# Side-chain swaps in a minibinder against a class F sortase

This site on a class F sortase posed a mixed chemical problem. A binder had to cover a patch of aliphatic and aromatic side chains, offer hydrogen bond partners to the exposed backbone of a glycine-containing loop, and fit against a helical face of alanines and lysines.

All structures and binding outcomes described here came from computation, not from measurement.

Target sequence: MSVPSLGVSARVLGIRAHGGALIPPSNPSLVGWWSEGARPGAAKGSAIITGHTVHTGGGAFDDLEQLRAGDAVTVSTGKGTIRYSVVSVAVYRKGALAKQAARLFDQGVAGRLVLVTCEDWDGSKYLSNAVVIAKPVG

Starting binder sequence: SREELEEFMNYVHAKSIAFIGPYSKEEQLEIQKFTAKELEERAKKRKGLNDEEFRRYLRELYKAIENGDVEKAIKYWDKVIEKAKRWVRENQ

Predicted starting complex, target first:
Amino acid sequence: MSVPSLGVSARVLGIRAHGGALIPPSNPSLVGWWSEGARPGAAKGSAIITGHTVHTGGGAFDDLEQLRAGDAVTVSTGKGTIRYSVVSVAVYRKGALAKQAARLFDQGVAGRLVLVTCEDWDGSKYLSNAVVIAKPVG
Amino acid sequence: SREELEEFMNYVHAKSIAFIGPYSKEEQLEIQKFTAKELEERAKKRKGLNDEEFRRYLRELYKAIENGDVEKAIKYWDKVIEKAKRWVRENQ
Repeated sequence: MSVPSLGVSARVLGIRAHGGALIPPSNPSLVGWWSEGARPGAAKGSAIITGHTVHTGGGAFDDLEQLRAGDAVTVSTGKGTIRYSVVSVAVYRKGALAKQAARLFDQGVAGRLVLVTCEDWDGSKYLSNAVVIAKPVG
Repeated sequence: SREELEEFMNYVHAKSIAFIGPYSKEEQLEIQKFTAKELEERAKKRKGLNDEEFRRYLRELYKAIENGDVEKAIKYWDKVIEKAKRWVRENQ
């Protein structure tokens, strides 16, 4: 996937959730697509991609919260490239994200892309998630 | 109603993800407990979902959470979610 405004170019691996946890690939330069949900480009559902924010640098989603409405995101598949435009960027405390998960990860909505990373390093752990919602261009 | 069933179906599917990223053992268990309680309350409104098997999975999940047993909490959380998804498929 590519996010030109952030200089992001990252390989996407399929990942599964376990015990309700979706964890990005261990290599911080990679991102993970939730393979149990909507595919990027699907007409229905939220295609969810998660990546690391690394407080010392090197995470694919280090600057995810800096995206603005209208910024471009592209996802390359074996069938072609799907283009998205950012609709919203929000930061949620971890408890608040859990309460919003049904809405943010809704698989019944018109097809969209949802990018998620950890945020707000406090010296020992991340306190928040940054969530970007993007719609298909076209 | 059909609309209520579809809303619940989408809720269950979305709740397959309760949190993103590596969390501490304590954070994971707290989020699993919160999410399971929410699903349990919704399941009481769904005839046939809150059967003995579903309640057993919830009891095992809550026990694992109380004991700090992360592996069993993952196991039973996934069983609870899959039971709800199965119920949805059978009632479409």

The 92-residue binder met the target through its first helix and the loop after it, with further contacts from its second and fourth helices. Each mutant was built on the baseline, meaning the best design up to that point, and compared with it.

## Ile17 to Thr

When introduced into the binder, Ile17 to Thr was predicted to impair binding. Ile17, in the first helix, had rested against the target's Leu22, Trp34 and Phe105. The mutant could not be placed on the target with confidence, so its contacts were unknown. Threonine is smaller and carries a hydroxyl, which probably made it a poor cover for that nonpolar patch. Ile17 stayed.

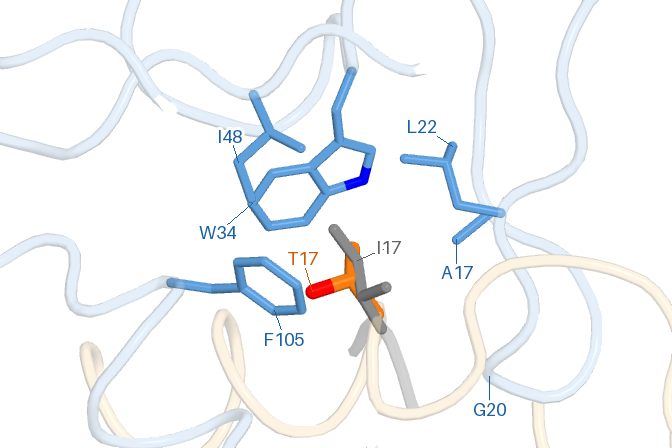
Ile17 to Thr, with the old side chain in gray, the new one in orange, and target residues including Leu22, Trp34, Ile48 and Phe105 in blue. Only one of the repeated predictions is pictured each time, with dashes for its possible hydrogen bonds; the text goes by what most predictions agree on, which may be fewer bonds.

## Ile20 to Lys and Tyr23 to Ala

With Ile20 to Lys and Tyr23 to Ala, the binder was expected to hold the target less avidly. Both positions lay in the binder's loop, where Ile20 had touched target Leu22, Phe105 and Val116, while Tyr23 had leaned on target Lys94 and hydrogen bonded to target Asn129. No reliable model of the mutant complex emerged. A charge among nonpolar residues could have been costly, as could the loss of the ring, but the two effects were not separated. Neither swap was kept.

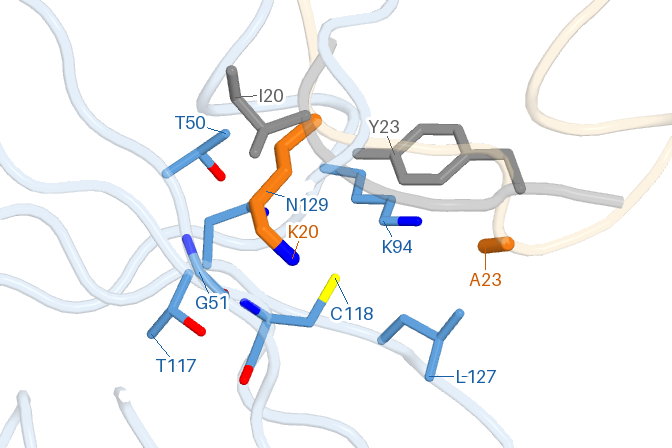
Ile20 to Lys and Tyr23 to Ala, shown with target residues including Thr50, Lys94, Cys118 and Asn129.

## Trp77 to Phe

Trp77 to Phe was computed to be neutral for binding. Either ring, projecting from the fourth helix, lay against target Gly19 and Gly20. Glycines leave their backbone open to a flat side chain, and the smaller ring apparently covered it well enough. The starting design remained the baseline.

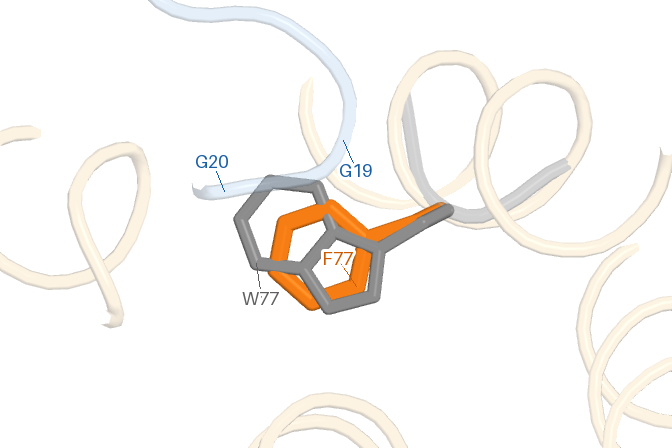
Trp77 to Phe beside target Gly19 and Gly20.

## Phe34 to Val

For the Phe34 to Val mutant, predicted binding was on a par with the baseline. Phe34, in the second helix, had rested on target Lys99, whereas the shorter valine made no consistent contact with the target. That contact therefore seemed to contribute little. The swap was not carried forward.

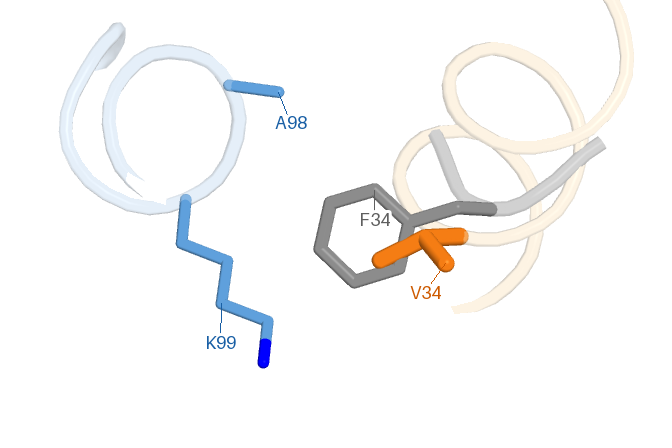
Phe34 to Val near target Ala98 and Lys99.

## Ile74 to Tyr

With Ile74 to Tyr, the design ranked alongside the baseline as a predicted binder. Tyrosine met target His18 and Gly19 from the fourth helix, just as isoleucine had, and binder Ile20 picked up a contact with target Thr50. There appeared to be room for a ring at position 74 but no reward for one, and Ile74 stayed.

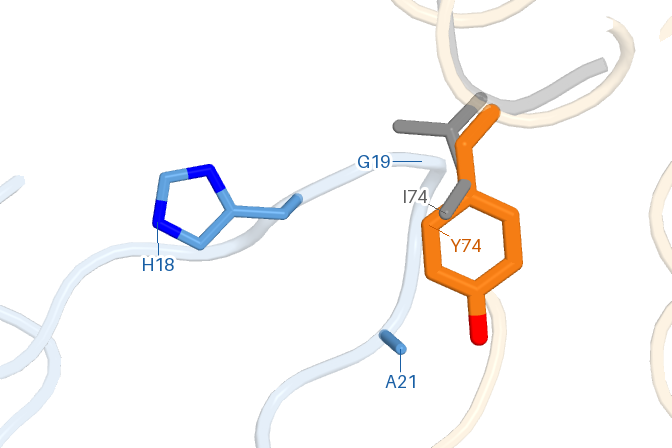
Ile74 to Tyr with target His18, Gly19 and Ala21.

## Phe19 to Gln and Ile74 to Phe

Given Phe19 to Gln and Ile74 to Phe, the binder was predicted to bind no differently. In the binder's loop, Gln19 preserved the backbone hydrogen bonds to target Gly20 and Leu22 and still touched target Ala21, although it no longer nestled against Gly20. Phe74 kept the contacts with target His18 and Gly19. Backbone pairing does not call for one particular side chain, which may explain the tolerance at position 19. The baseline was unchanged.

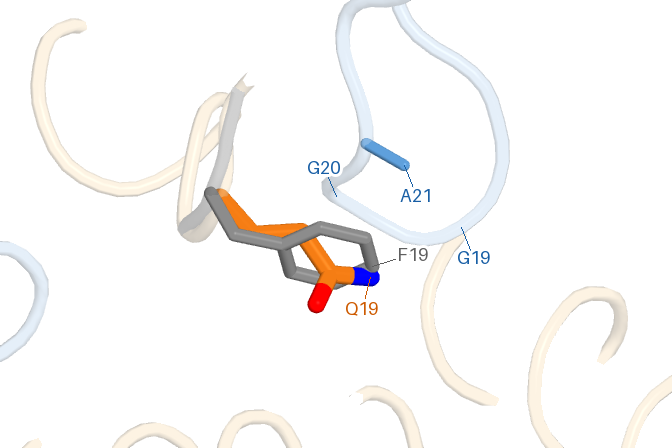
Phe19 to Gln alongside target Gly19, Gly20 and Ala21.

## Gln32 to His

Introducing Gln32 to His had no clear effect on modelled binding. Gln32, in the second helix, had hydrogen bonded to the backbone of target Gly19, and histidine did the same. Both side chains can donate a hydrogen bond from nitrogen, so one plausibly stood in for the other. Gln32 was retained.

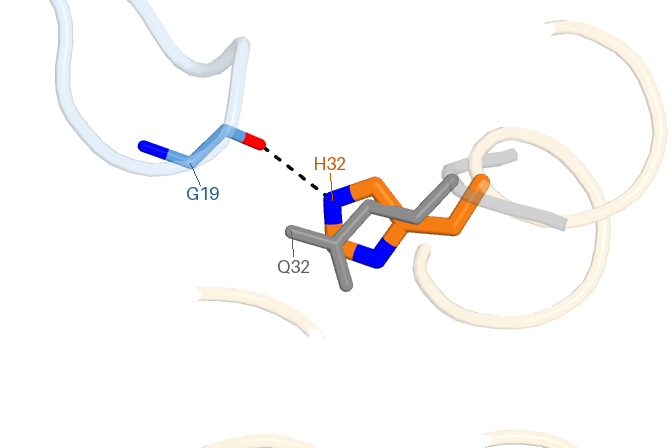
Gln32 to His next to target Gly19.

## Phe19 to Leu and Trp77 to Phe

With Phe19 to Leu and Trp77 to Phe, the binder was expected to bind more avidly. Leu19 kept the backbone bonds to target Gly20 and Leu22 and the contact with target Ala21, giving up only the packing against Gly20. Phe77 covered target Gly19 and Gly20 as tryptophan had. Contacts also shifted along the first helix: binder Asn10 gained a hydrogen bond to target Asp106, binder His13 lost one to the backbone of target Glu36, and binder Ala14 traded target Phe105 for Ala101.

Trp77 to Phe alone had been neutral, which pointed to Leu19 or to the combination, though the local contacts offered no clear reason. Both swaps entered the baseline.

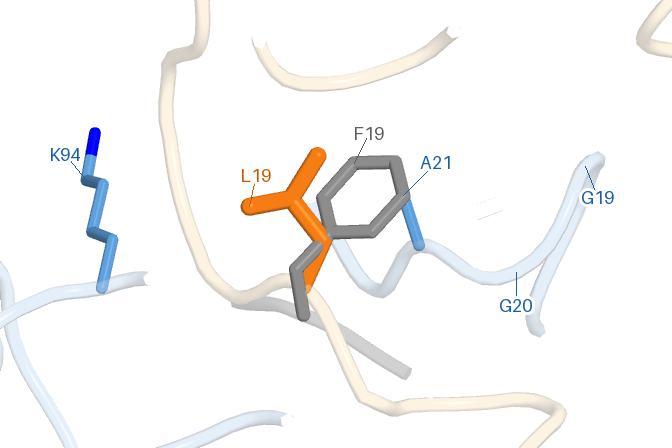
Phe19 to Leu with target Gly19, Gly20, Ala21 and Lys94.

## Tyr23 to Phe

For the Tyr23 to Phe mutant, the result was a gain in predicted binding over the baseline. In that baseline, Tyr23 lay against target Ala21 and Ile23, without its earlier hydrogen bond to target Asn129. Phenylalanine kept the same neighbors, while the backbone of binder Ile20 switched its hydrogen bond from target Asn129 to Lys94. A hydroxyl with no target partner may have been a burden beside these nonpolar side chains. Phe23 was carried forward.

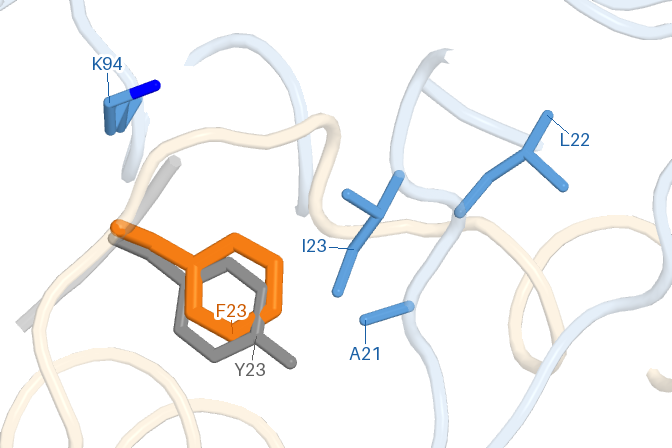
Tyr23 to Phe among target Ala21, Leu22, Ile23 and Lys94.

## Asn10 to Tyr

With Asn10 to Tyr, the design ranked far below the baseline in predicted binding. From the first helix, Asn10 had hydrogen bonded to the backbone of target Ala102 and Gln107 and touched target Asp106. Tyrosine instead lay on target Gln107 and Gly108 and hydrogen bonded to target Lys44, which lost its salt bridge to binder Glu6. The long ring probably could not reproduce the small amide's close fit, and may have disturbed the ion pair as well. Asn10 stayed.

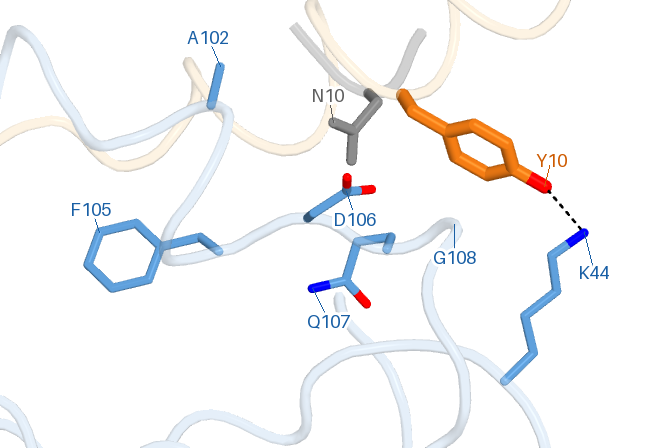
Asn10 to Tyr with target residues including Lys44, Ala102, Asp106, Gln107 and Gly108.

## Ala18 to Ile and Phe34 to Glu

Given Ala18 to Ile and Phe34 to Glu, the binder was predicted to bind much worse. Ala18, at the start of the binder's loop, had touched target Ala98 and formed a backbone hydrogen bond with target Gly20. Isoleucine kept the bond but pressed on Gly20 instead of Ala98. Glu34 lost the contact with target Lys99 and formed no lasting salt bridge, and binder Asn10 lost its hydrogen bonds to the target.

Since valine had been tolerated at position 34, crowding at position 18 was a plausible cause, although the new charge could also have mattered. Both swaps were dropped.

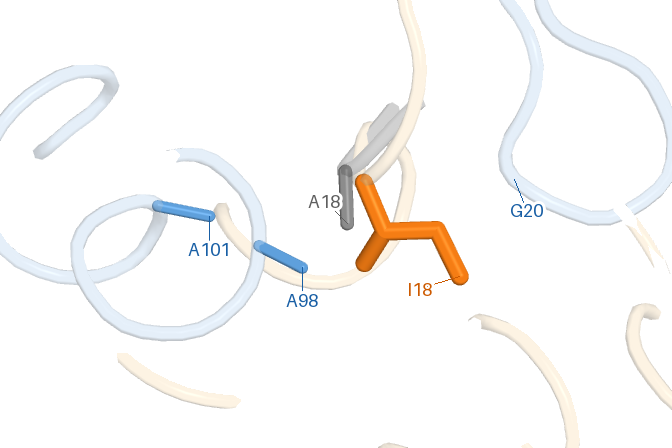
Ala18 to Ile near target Gly20, Ala98 and Ala101.

## His13 to Lys

When introduced into the first helix, His13 to Lys improved computed binding. Histidine had rested on target Trp34, whereas lysine lay along target Gln107. Binder Tyr11 and Ala14 regained contacts with target Ala102 and Phe105, respectively, and binder Asn10 exchanged its hydrogen bonds for packing against target Gln107. Lys13 formed no salt bridge, so the benefit may have come from a flexible side chain letting the helix settle differently. Lys13 joined the baseline.

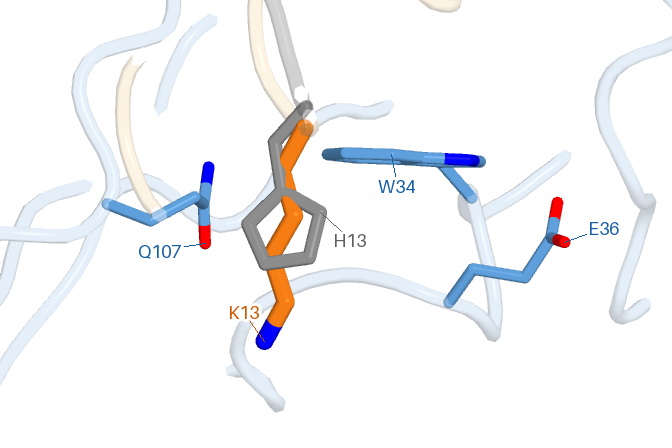
His13 to Lys with target Trp34, Glu36 and Gln107.

## Ala18 to Leu and Ile31 to Asp

With Ala18 to Leu and Ile31 to Asp, the binder was expected to bind far less avidly. Leu18 kept alanine's contacts and added packing against target Gly20. Asp31, in the second helix, touched target Ala98 as isoleucine had. Nearby, binder Ser16 lost its backbone hydrogen bond to target Ala21, and binder Ile17 lost touch with target Ile48. Extra bulk may have displaced the loop, or a carboxylate may have been poorly hydrated against alanine's methyl group. Neither swap was tested alone, and neither was kept.

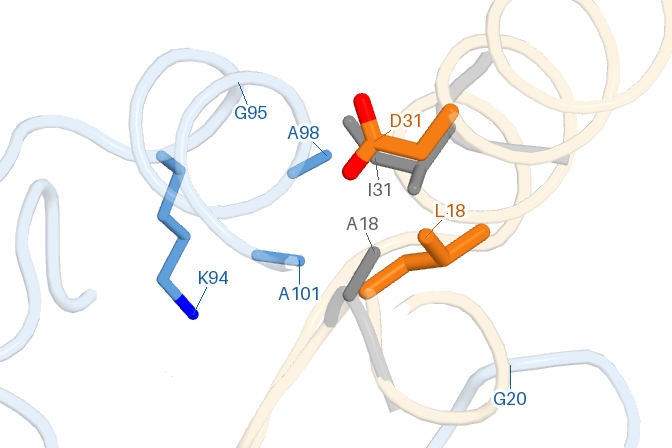
Ala18 to Leu and Ile31 to Asp with target residues including Gly20, Lys94, Ala98 and Ala101.

## Ile74 to His

Ile74 to His was unfavorable for predicted binding. Histidine still touched target Gly19 but lost isoleucine's contact with target His18. Tyrosine and phenylalanine had preserved that contact on an earlier baseline, so the difficulty was perhaps that this ring was smaller and more polar. Ile74 remained.

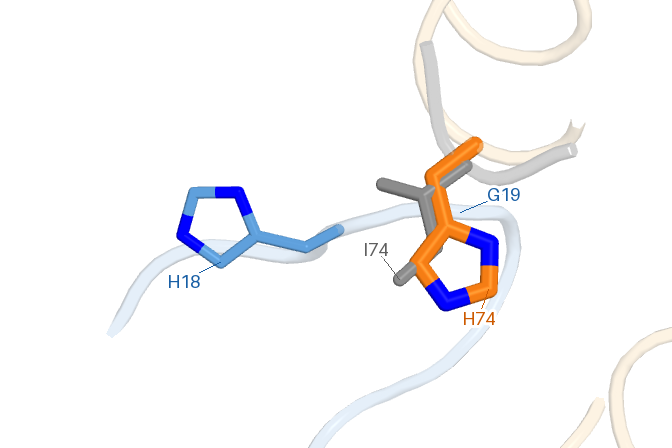
Ile74 to His beside target His18 and Gly19.

## Lys15 to Arg

The Lys15 to Arg mutant showed a loss of modelled binding relative to the baseline. Both residues hydrogen bonded from the first helix to the backbone of target Ala98, so the direct contact did not explain the result. Binder Ser16 lost its backbone bond to target Ala21 and binder Ile20 parted from target Phe105, hinting that the broader guanidinium group shifted the neighboring segment. Lys15 was retained.

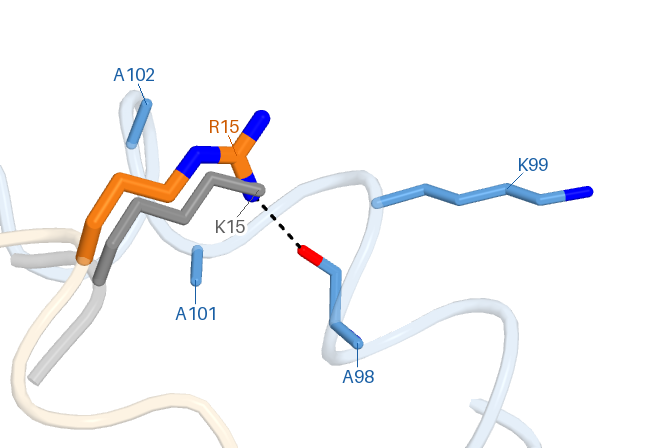
Lys15 to Arg with target Ala98, Lys99, Ala101 and Ala102.

## Ala14 to Leu and Leu19 to Tyr

With Ala14 to Leu and Leu19 to Tyr, the design fell far below the baseline as a predicted binder. Leu14 touched target Ala102 and Phe105, as alanine had. Tyr19 kept the backbone bond to target Leu22 but lost the one to target Gly20, along with the contacts with target Ala21 and Lys94. The salt bridge from binder Glu6 to target Lys44 also disappeared. Leucine may have wedged the first helix outward, or tyrosine may have unseated the loop. Both swaps were discarded.

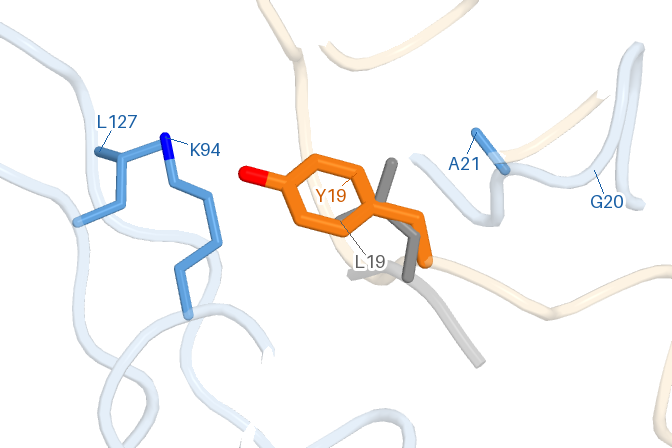
Leu19 to Tyr with target Gly20, Ala21, Lys94 and Leu127.

## The resulting design

The best design carried His13 to Lys, Phe19 to Leu, Tyr23 to Phe and Trp77 to Phe. It ranked far above the start in predicted binding, and its interface was modelled with confidence.

Final binder sequence: SREELEEFMNYVKAKSIALIGPFSKEEQLEIQKFTAKELEERAKKRKGLNDEEFRRYLRELYKAIENGDVEKAIKYFDKVIEKAKRWVRENQ

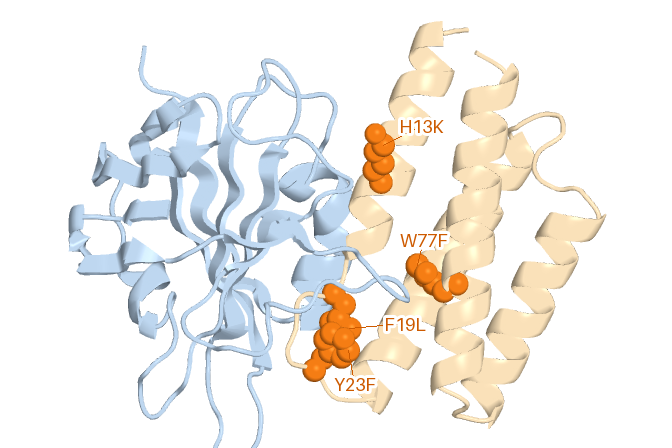
The whole final complex, with the target in pale blue, the binder in pale orange and the side chains that differ from the start as orange spheres.

## What this target wanted from a binder

The predictions favored a binder whose backbone, at positions 16, 18, 19 and 21, paired with the target loop from Gly20 to Leu22. Binder Ile17 and Ile20 covered the adjoining hydrophobic patch around target Leu22 and Phe105, with leucine at position 19 and phenylalanine at 23 alongside. Along the first helix, the favored set was a compact amide at 10, alanine at 14 and lysines at 13 and 15, with Glu6 paired to target Lys44.

The supporting helices allowed more variety: glutamine or histidine at 32, phenylalanine or valine at 34, isoleucine, phenylalanine or tyrosine at 74, and tryptophan or phenylalanine at 77.

The predictions disfavored threonine at 17, arginine at 15, histidine at 74 and especially tyrosine at 10. On the less certain evidence of paired swaps, they also argued against enlarging the alanines at 14 and 18, placing tyrosine at 19, removing the ring at 23, or introducing charge at 20, 31 or 34.